Researcher: An isoleucine stands out among the asparagine and glutamines of one helix in our target, a tetratricopeptide repeat protein from Steroidobacter.

The target sequence is: MPEPVPAPVVREPTLSPASRALVNQAQIQLQSKNYPVAASSIERALRIEPGNPLLWIELGKVRQAEGNYVQAENMGRKAASMSVNAPRANSAAWSLIAESLRARGKNVQAREAELRAQGVR

The starting binder, a nanobody, is: QVQLQESGGGLVQAGGSLRLSCAASRSTSDFSLMNWYRQPPGMQRELVATIANDGTTYYADSVKGRFTISRDRARNTVYLQMNSLKPEDTGVYYCNANPNDIFSIRSKRYWGQGTQVTVSS

The two are predicted to dock like this:
Amino acid sequence: MPEPVPAPVVREPTLSPASRALVNQAQIQLQSKNYPVAASSIERALRIEPGNPLLWIELGKVRQAEGNYVQAENMGRKAASMSVNAPRANSAAWSLIAESLRARGKNVQAREAELRAQGVR
Amino acid sequence: QVQLQESGGGLVQAGGSLRLSCAASRSTSDFSLMNWYRQPPGMQRELVATIANDGTTYYADSVKGRFTISRDRARNTVYLQMNSLKPEDTGVYYCNANPNDIFSIRSKRYWGQGTQVTVSS
């Protein structure tokens, strides 16, 4: 019996059309600094696709813009746990974690997160 | 590298109309959002209108019903039709684009150089 071809399966997430519309709405609201409405749009998308790391990253970007760096880091870590087989999404998650840690003055931890974002891990 | 070039500004009497154009150096489909901002004299830049890659539009309350954003994909150009102009519409109008990069937490936003709009009473 021949063995399966051992190719790495990279499964980068995408946004469904409904989630893309909600992300666009959130980005518009972020530009107007309306953080509660921006977050609400992403949370609606998460109710549709709770396992999509891109949506956790988008919510983390909202938290970062409003200065809630603890929540931004938490959402980055959630996205990182969901993106083991998605190198681009995983890198974005670790970049969010790193920026959030650096904003809080946790520079050693931020450096480690930056290395993970670069794929050193 | 994206270049945005605004045109169509000028001096107009109150109640008049102007059409601004923003020519992009690449396909406008490559952007999640195309935006018009304005900077009134002595004030901060403010969002005026947005068109998303799915065609959805957004307008600031101060311009709703008077301004229309549109896109010509063949010419890589976004327009702002400004009707019933008021003196408070005076300012430098900037074209701005958000790249369609769902894996970046800090998407580089592209700005044009601006075009002056002056509405005399």

Modeller: That is the target's Ile28. All structures and binding effects we discuss are computed predictions, not experimental results. Numbering is sequential along each chain, with no antibody scheme. Substituted residues are always the binder's, and the residues they touch are the target's.

Researcher: What about arginine in place of Asn53, tyrosine in place of Asp101 and alanine in place of Ser104?

Modeller: Asn53 hydrogen-bonds to Asn24, Asp101 grazes Arg88, and Ser104 has a backbone hydrogen bond with Lys61. The calculation strongly disfavors this design against the start, our baseline. No reliable pose emerges, so contacts cannot explain why.

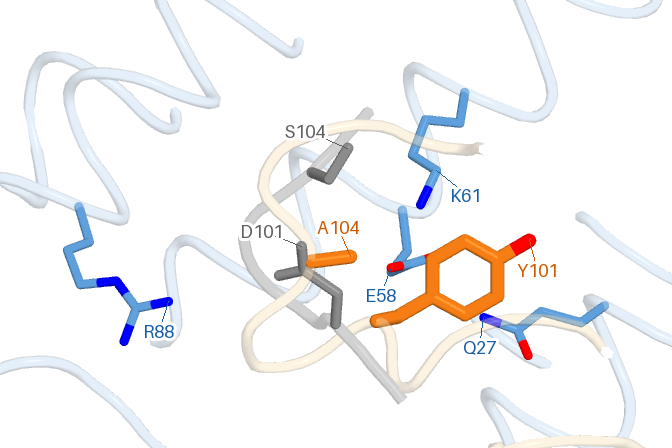
Tyrosine in place of Asp101 and alanine in place of Ser104 are overlaid on the baseline pose near Lys61 and Arg88, with old side chains gray, new ones orange and target residues blue. Only one of the repeated predictions is pictured each time, with dashes for its possible hydrogen bonds; the text counts only contacts that most of the models share.

Researcher: And leucine in place of Tyr58, aspartate in place of Ile102 and asparagine in place of Ile105?

Modeller: Tyr58 rests on Ile28, Ile102 on Leu54, and Ile105 against Lys61, Ala92, Ser95, Leu96 and Glu99. This is a far poorer predicted binder, with no dependable placement. Burying polar groups against hydrophobic residues is plausibly costly.

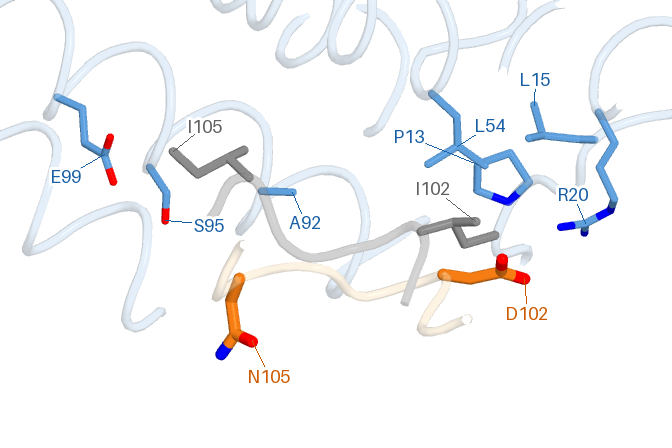
Asparagine in place of Ile105 and aspartate in place of Ile102 are overlaid on the baseline pose near Ala92 and Leu54.

Researcher: Alanine in place of Leu33, phenylalanine in place of Asn53 and valine in place of Phe103?

Modeller: Leu33 meets Asn24, Gln27 and Ile28; Asn53 bonds to Asn24; Phe103 nestles among Glu12, Leu54, Arg88 and Ala89. The design is heavily disfavored by the calculation. Its pose is uncertain, but shrinking two hydrophobic side chains may leave gaps.

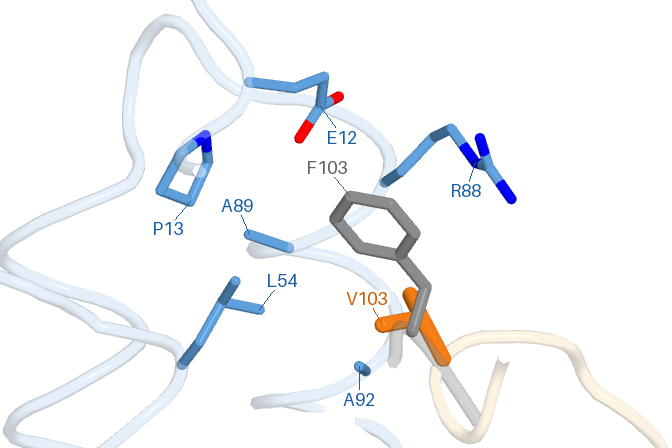
Valine in place of Phe103 is overlaid on the baseline pose near Leu54 and Arg88.

Researcher: Asparagine in place of both Ser32 and Arg109, glycine in place of Tyr58 and valine in place of Ile105?

Modeller: Ser32 hydrogen-bonds to Gln27 and Arg109 to Gln31, while Tyr58 covers Ile28 and Ile105 the Leu96 patch. A much poorer predicted binder results, without a trustworthy pose. Lost packing could contribute.

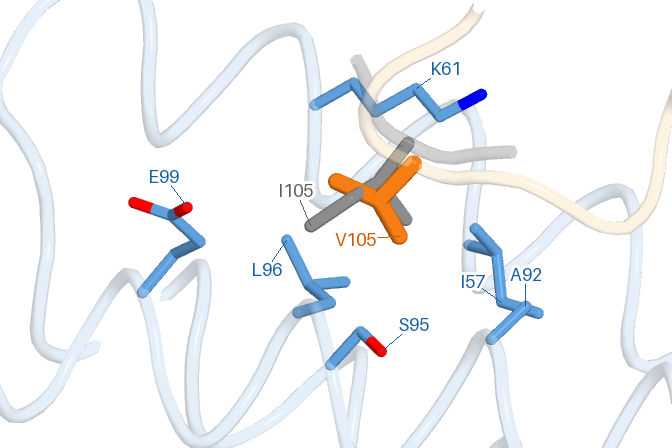
Valine in place of Ile105 appears with Ala92, Ser95 and Leu96.

Researcher: How about histidine in place of both Ser32 and Asn53, isoleucine in place of Tyr58 and tyrosine in place of Ile105?

Modeller: The originals contact Gln27, Asn24, Ile28 and the Leu96 patch, respectively. The calculation disfavors this design. His32 hydrogen-bonds to Asn24 and Gln27, Ile58 still meets Ile28, and Tyr105 adds a bond to Gln64. However, His53 has no stable partner and the binder's Asn98 loses its bond to Gln31; such losses may outweigh the gains.

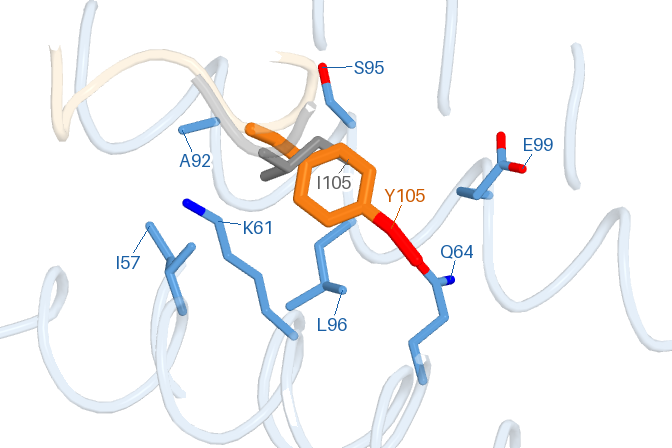
Tyrosine in place of Ile105 appears with Lys61, Gln64 and Leu96.

Researcher: Isoleucine in place of Asn53, tyrosine in place of Ile102 and valine in place of both Ile105 and Ser107?

Modeller: Asn53 bonds to Asn24, Ile102 meets Leu54, Ile105 covers the Leu96 patch, and Ser107 has no lasting contact. This better predicted binder becomes the baseline. Tyr102 lies against Leu15, Arg20 and Val23 and hydrogen-bonds to Asn24. Val105 retains Ala92, Ser95 and Leu96, while Ile53 and Val107 only skim the target. Tyrosine's broad ring and polar tip may suit this mixed surface, though its effect is not isolated.

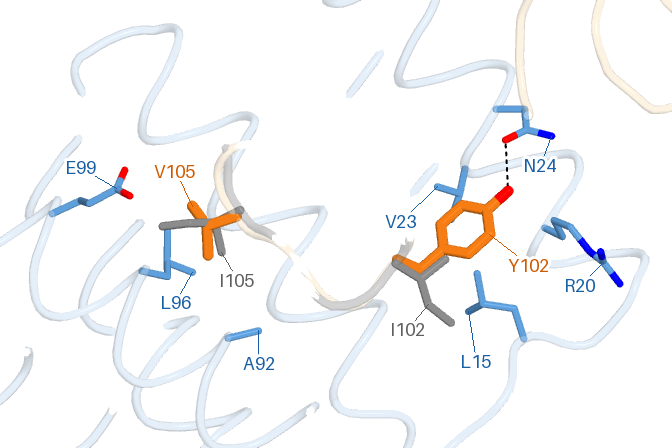
Valine in place of Ile105 and tyrosine in place of Ile102 appear with Leu96, Leu15 and Asn24.

Researcher: Tyrosine in place of both Leu33 and Thr50, with isoleucine in place of Phe103?

Modeller: Leu33 and Thr50 share Ile28, and Phe103 occupies the patch around Leu54 and Arg88. The calculation strongly disfavors the combination and cannot place it reliably. Two added rings might crowd Ile28.

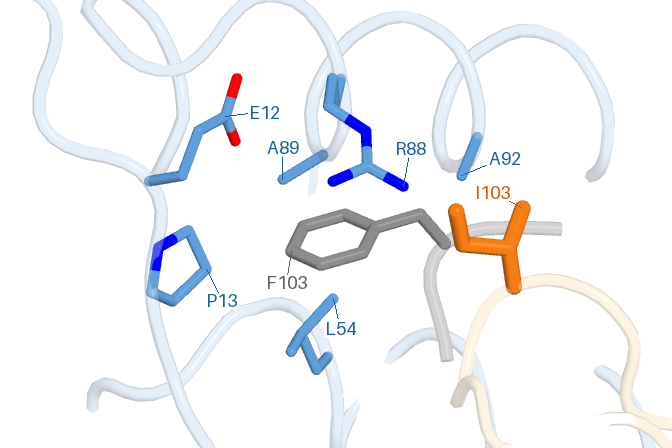
Isoleucine in place of Phe103 is overlaid on the baseline pose near Pro13, Leu54 and Arg88.

Researcher: Asparagine in place of Ser32, glycine in place of Tyr58, isoleucine in place of Tyr102 and serine in place of Val107?

Modeller: Ser32 grazes Asn24 and Gln27, Tyr58 covers Ile28, Tyr102 reaches from Leu15 to Asn24, and Val107 brushes Lys61. This is a far poorer predicted binder. Ile102 meets Leu15 and Leu54, but Gly58 hardly reaches Ile28, which the binder's Leu33 also releases. Uncovering that isoleucine probably hurts.

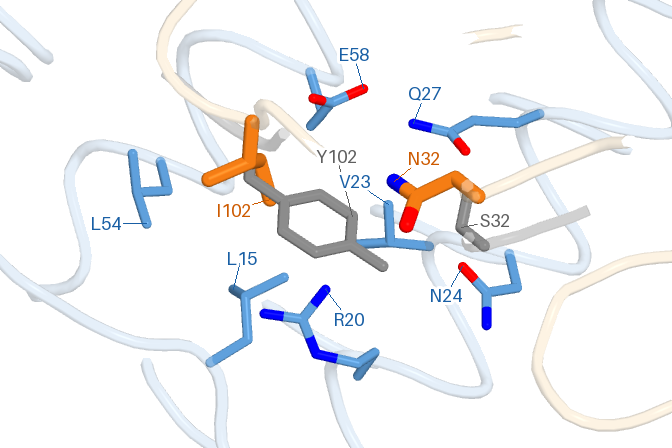
Isoleucine in place of Tyr102 and asparagine in place of Ser32 appear with Leu15, Asn24 and Gln27.

Researcher: Asparagine in place of Ser32, leucine in place of Tyr102 and arginine in place of Ser104?

Modeller: Ser32 and Tyr102 start with those same contacts, and Ser104 has its backbone bond with Lys61. Predicted binding is about unchanged, so the baseline stays. Asn32 hydrogen-bonds to Asn24 and Gln27, Leu102 meets Leu15 and Leu54, and Arg104 keeps the backbone bond. In this company, position 102 apparently tolerates losing its ring.

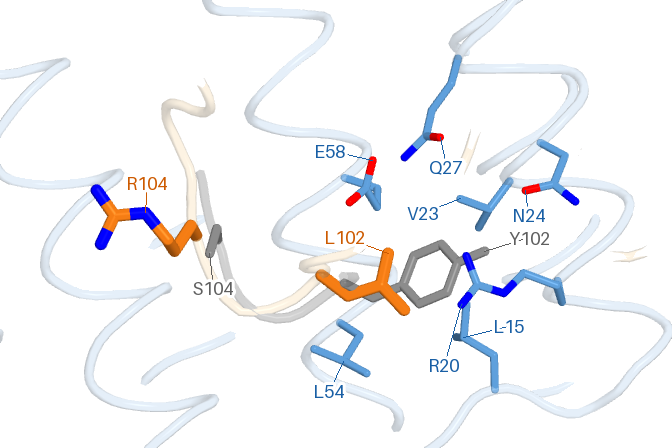
Leucine in place of Tyr102 and arginine in place of Ser104 appear with Leu15, Leu54 and Glu58.

Researcher: What of tyrosine in place of Leu33, serine in place of Tyr58 and leucine in place of Arg106?

Modeller: Leu33 and Tyr58 press against Ile28, and Arg106 forms a salt bridge with Glu99. The design is sharply disfavored by the calculation, its pose unresolved. Leucine cannot pair with glutamate's charge, which may compound disruption around Ile28.

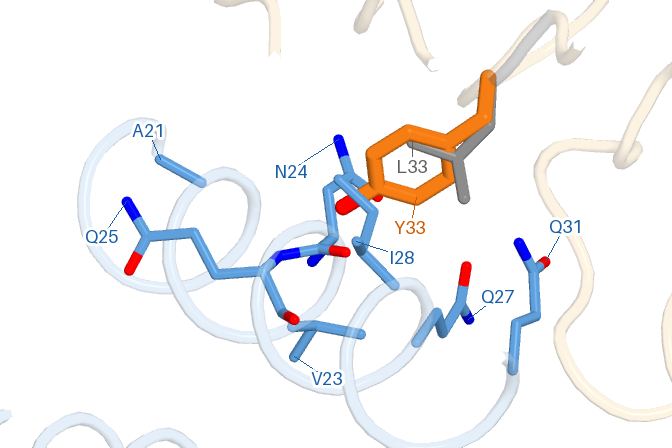
Tyrosine in place of Leu33 is overlaid on the baseline pose near Gln27 and Ile28.

Researcher: Methionine in place of Ser32, serine in place of Thr50 and threonine in place of Asn98?

Modeller: Ser32 skims Asn24 and Gln27, Thr50 meets Ile28, and Asn98 hydrogen-bonds to Gln31. These substitutions give a much poorer predicted binder. Met32 leans on Gln27, Ser50 keeps Ile28, and Thr98 only brushes Gln31. With contacts also gained elsewhere, the size of the drop is unexplained.

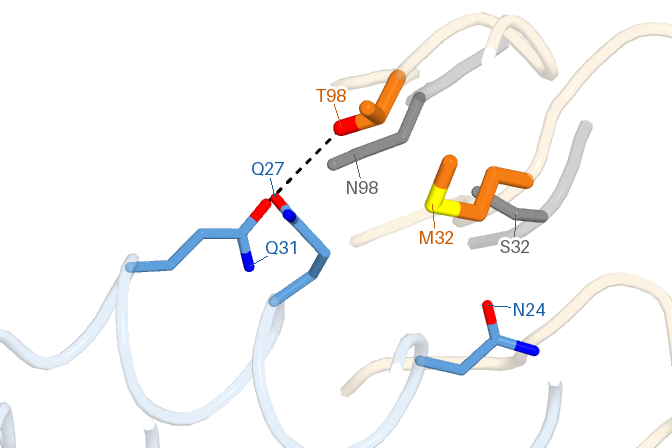
Methionine in place of Ser32 and threonine in place of Asn98 appear with Gln27 and Gln31.

Researcher: Serine in place of Thr50, leucine in place of Tyr58, asparagine in place of Val105 and lysine in place of Arg106?

Modeller: Thr50 and Tyr58 touch Ile28, Val105 the Leu96 patch, and Arg106 pairs with Glu99. The calculation heavily disfavors this design and finds no convincing pose. Lysine preserves the charge, so I suspect lost shape and hydrophobic contact.

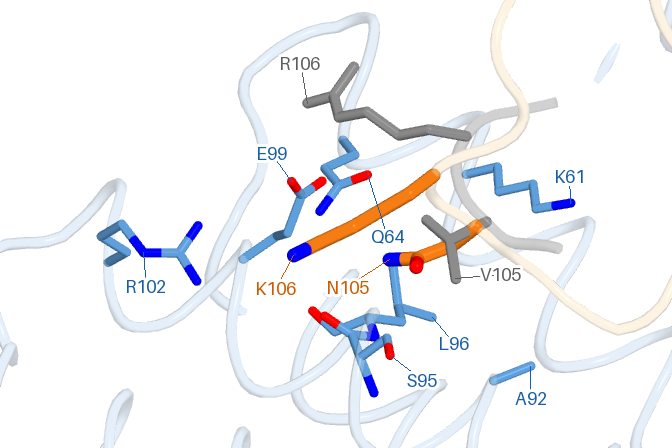
Asparagine in place of Val105 and lysine in place of Arg106 appear with Leu96 and Glu99.

Researcher: Asparagine in place of both Ser32 and Thr56, glycine in place of Ala52 and glutamine in place of Asn98?

Modeller: Ser32 grazes Asn24 and Gln27, Ala52 and Thr56 lack stable partners, and Asn98 bonds to Gln31. Favored by the calculation, this becomes the baseline. Asn32 has a backbone hydrogen bond with Asn24 and also bonds to Gln27; the other new residues touch only lightly. The binder's Thr50 trades Ile28 for a bond to Gln31, its Ile53 settles against Asn24, and its Tyr102 releases Arg20 and Asn24. The benefit may come from this rearrangement.

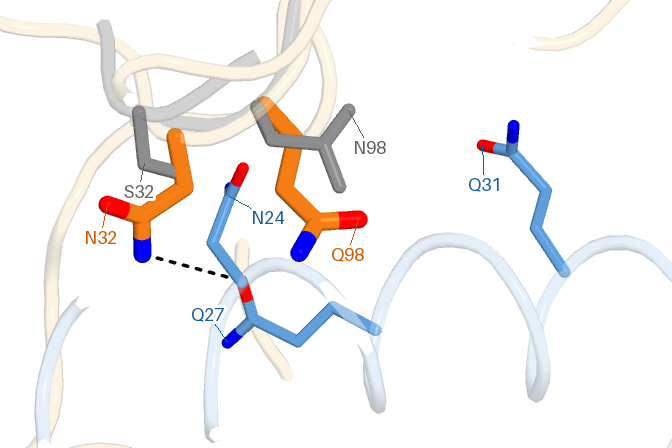
Asparagine in place of Ser32 and glutamine in place of Asn98 appear with Asn24, Gln27 and Gln31.

Researcher: Tyrosine in place of Leu33, glutamine in place of both Ile53 and Ser104, and asparagine in place of Tyr102?

Modeller: Leu33 contacts Gln27 and Ile28, Ile53 meets Asn24, Ser104 bonds with Lys61, and Tyr102 covers Leu15, Val23 and Leu54. The outcome is a far poorer predicted binder with no reliable placement. Tyr33 may be too bulky, and Asn102 too polar.

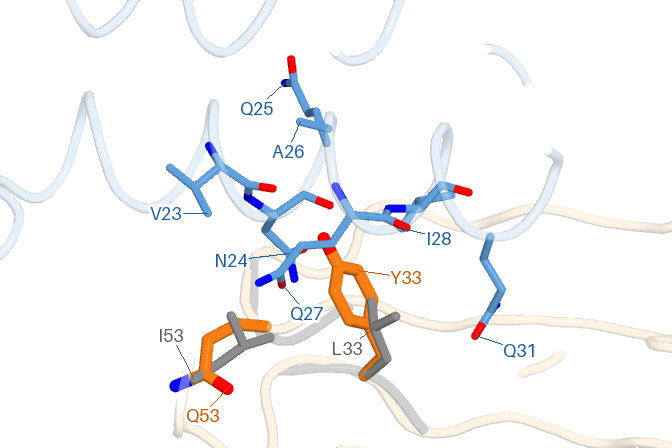
Tyrosine in place of Leu33 and glutamine in place of Ile53 are overlaid on the baseline pose near Asn24 and Ile28.

Researcher: And serine in place of Asn32, leucine in place of Pro99 and proline in place of Val107?

Modeller: Asn32 bonds to Asn24 and Gln27, Pro99 has no persistent contact, and Val107 brushes Lys61. The calculation favors this design, making it the baseline. Ser32 keeps only the backbone bond with Asn24, Leu99 has no steady partner, and Pro107 skims Lys61. Contacts don't explain the gain; relocating a proline might help shape the CDR3 loop.

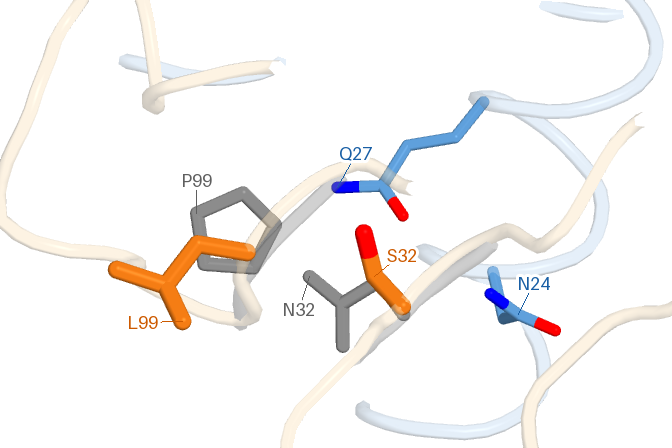
Serine in place of Asn32 and leucine in place of Pro99 appear with Asn24 and Gln27.

Researcher: Asparagine in place of Ser32, alanine in place of Gly52, glycine in place of Tyr58 and serine in place of Pro107?

Modeller: Ser32 bonds with Asn24, Gly52 and Pro107 touch lightly, and Tyr58 covers Ile28 and the target's own Ser32. This is a much poorer predicted binder. Asn32 bonds to Gln27 and Ala52 meets Asn24, but Gly58 scarcely reaches Ile28. The binder's Leu33 loses Ile28 and its Ile53 loses Asn24. Again, exposing Ile28 looks costly.

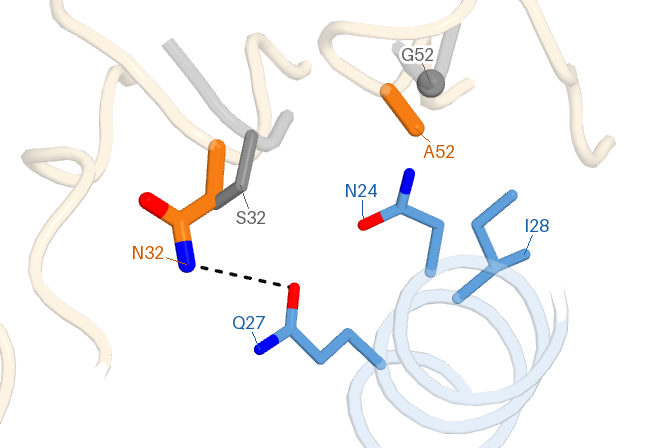
Asparagine in place of Ser32 and alanine in place of Gly52 appear with Asn24, Gln27 and Ile28.

Researcher: Asparagine in place of both Ser32 and Arg109, methionine in place of Leu33 and tyrosine in place of Phe103?

Modeller: Ser32 bonds with Asn24 and Arg109 with Gln31; Leu33 meets Gln27 and Ile28, and Phe103 the Leu54 patch. The calculation strongly disfavors the design. Asn32 bonds to Gln27, Met33 extends to Gln31, and Tyr103 hydrogen-bonds to Pro13's backbone, while Asn109 loses Gln31. That loss may matter, but the contacts hardly explain so large a drop.

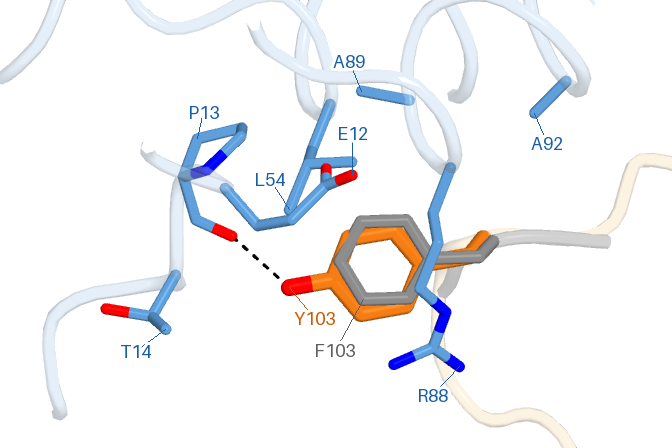
Tyrosine in place of Phe103 appears with Pro13, Leu54 and Arg88.

Researcher: Which design is best overall?

Modeller: The baseline that introduces Leu99 and Pro107. It also carries Gly52, Ile53, Asn56, Gln98, Tyr102 and Val105, and is a far better predicted binder than the start, with a confidently modelled interface.

Its sequence is: QVQLQESGGGLVQAGGSLRLSCAASRSTSDFSLMNWYRQPPGMQRELVATIGIDGNTYYADSVKGRFTISRDRARNTVYLQMNSLKPEDTGVYYCNAQLNDYFSVRPKRYWGQGTQVTVSS

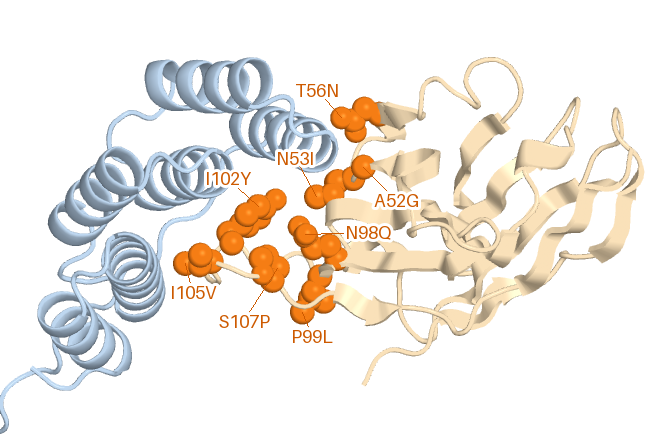
The whole complex shows the target in pale blue and the binder in pale orange, with side chains that differ from the start as orange spheres.

Researcher: What does this target want from a binder?

Modeller: Substitutions come in groups, so individual preferences are inferences. The predictions favor covering the target's Ile28 with Leu33 and Tyr58, while Asn35, Thr50 and Arg109 offer hydrogen bonds to its Gln31, and Ser32 and Ile53 engage its Asn24. In the binder's CDR3, they favor tyrosine or perhaps leucine at 102, phenylalanine at 103, a compact hydrophobic residue at 105, and Arg106 opposite the target's Glu99. They disfavor designs with small polar residues at 102 or 105, and every design here that replaces the binder's Leu33, Thr50, Tyr58, Phe103, Arg106 or Arg109, even when new hydrogen bonds appear.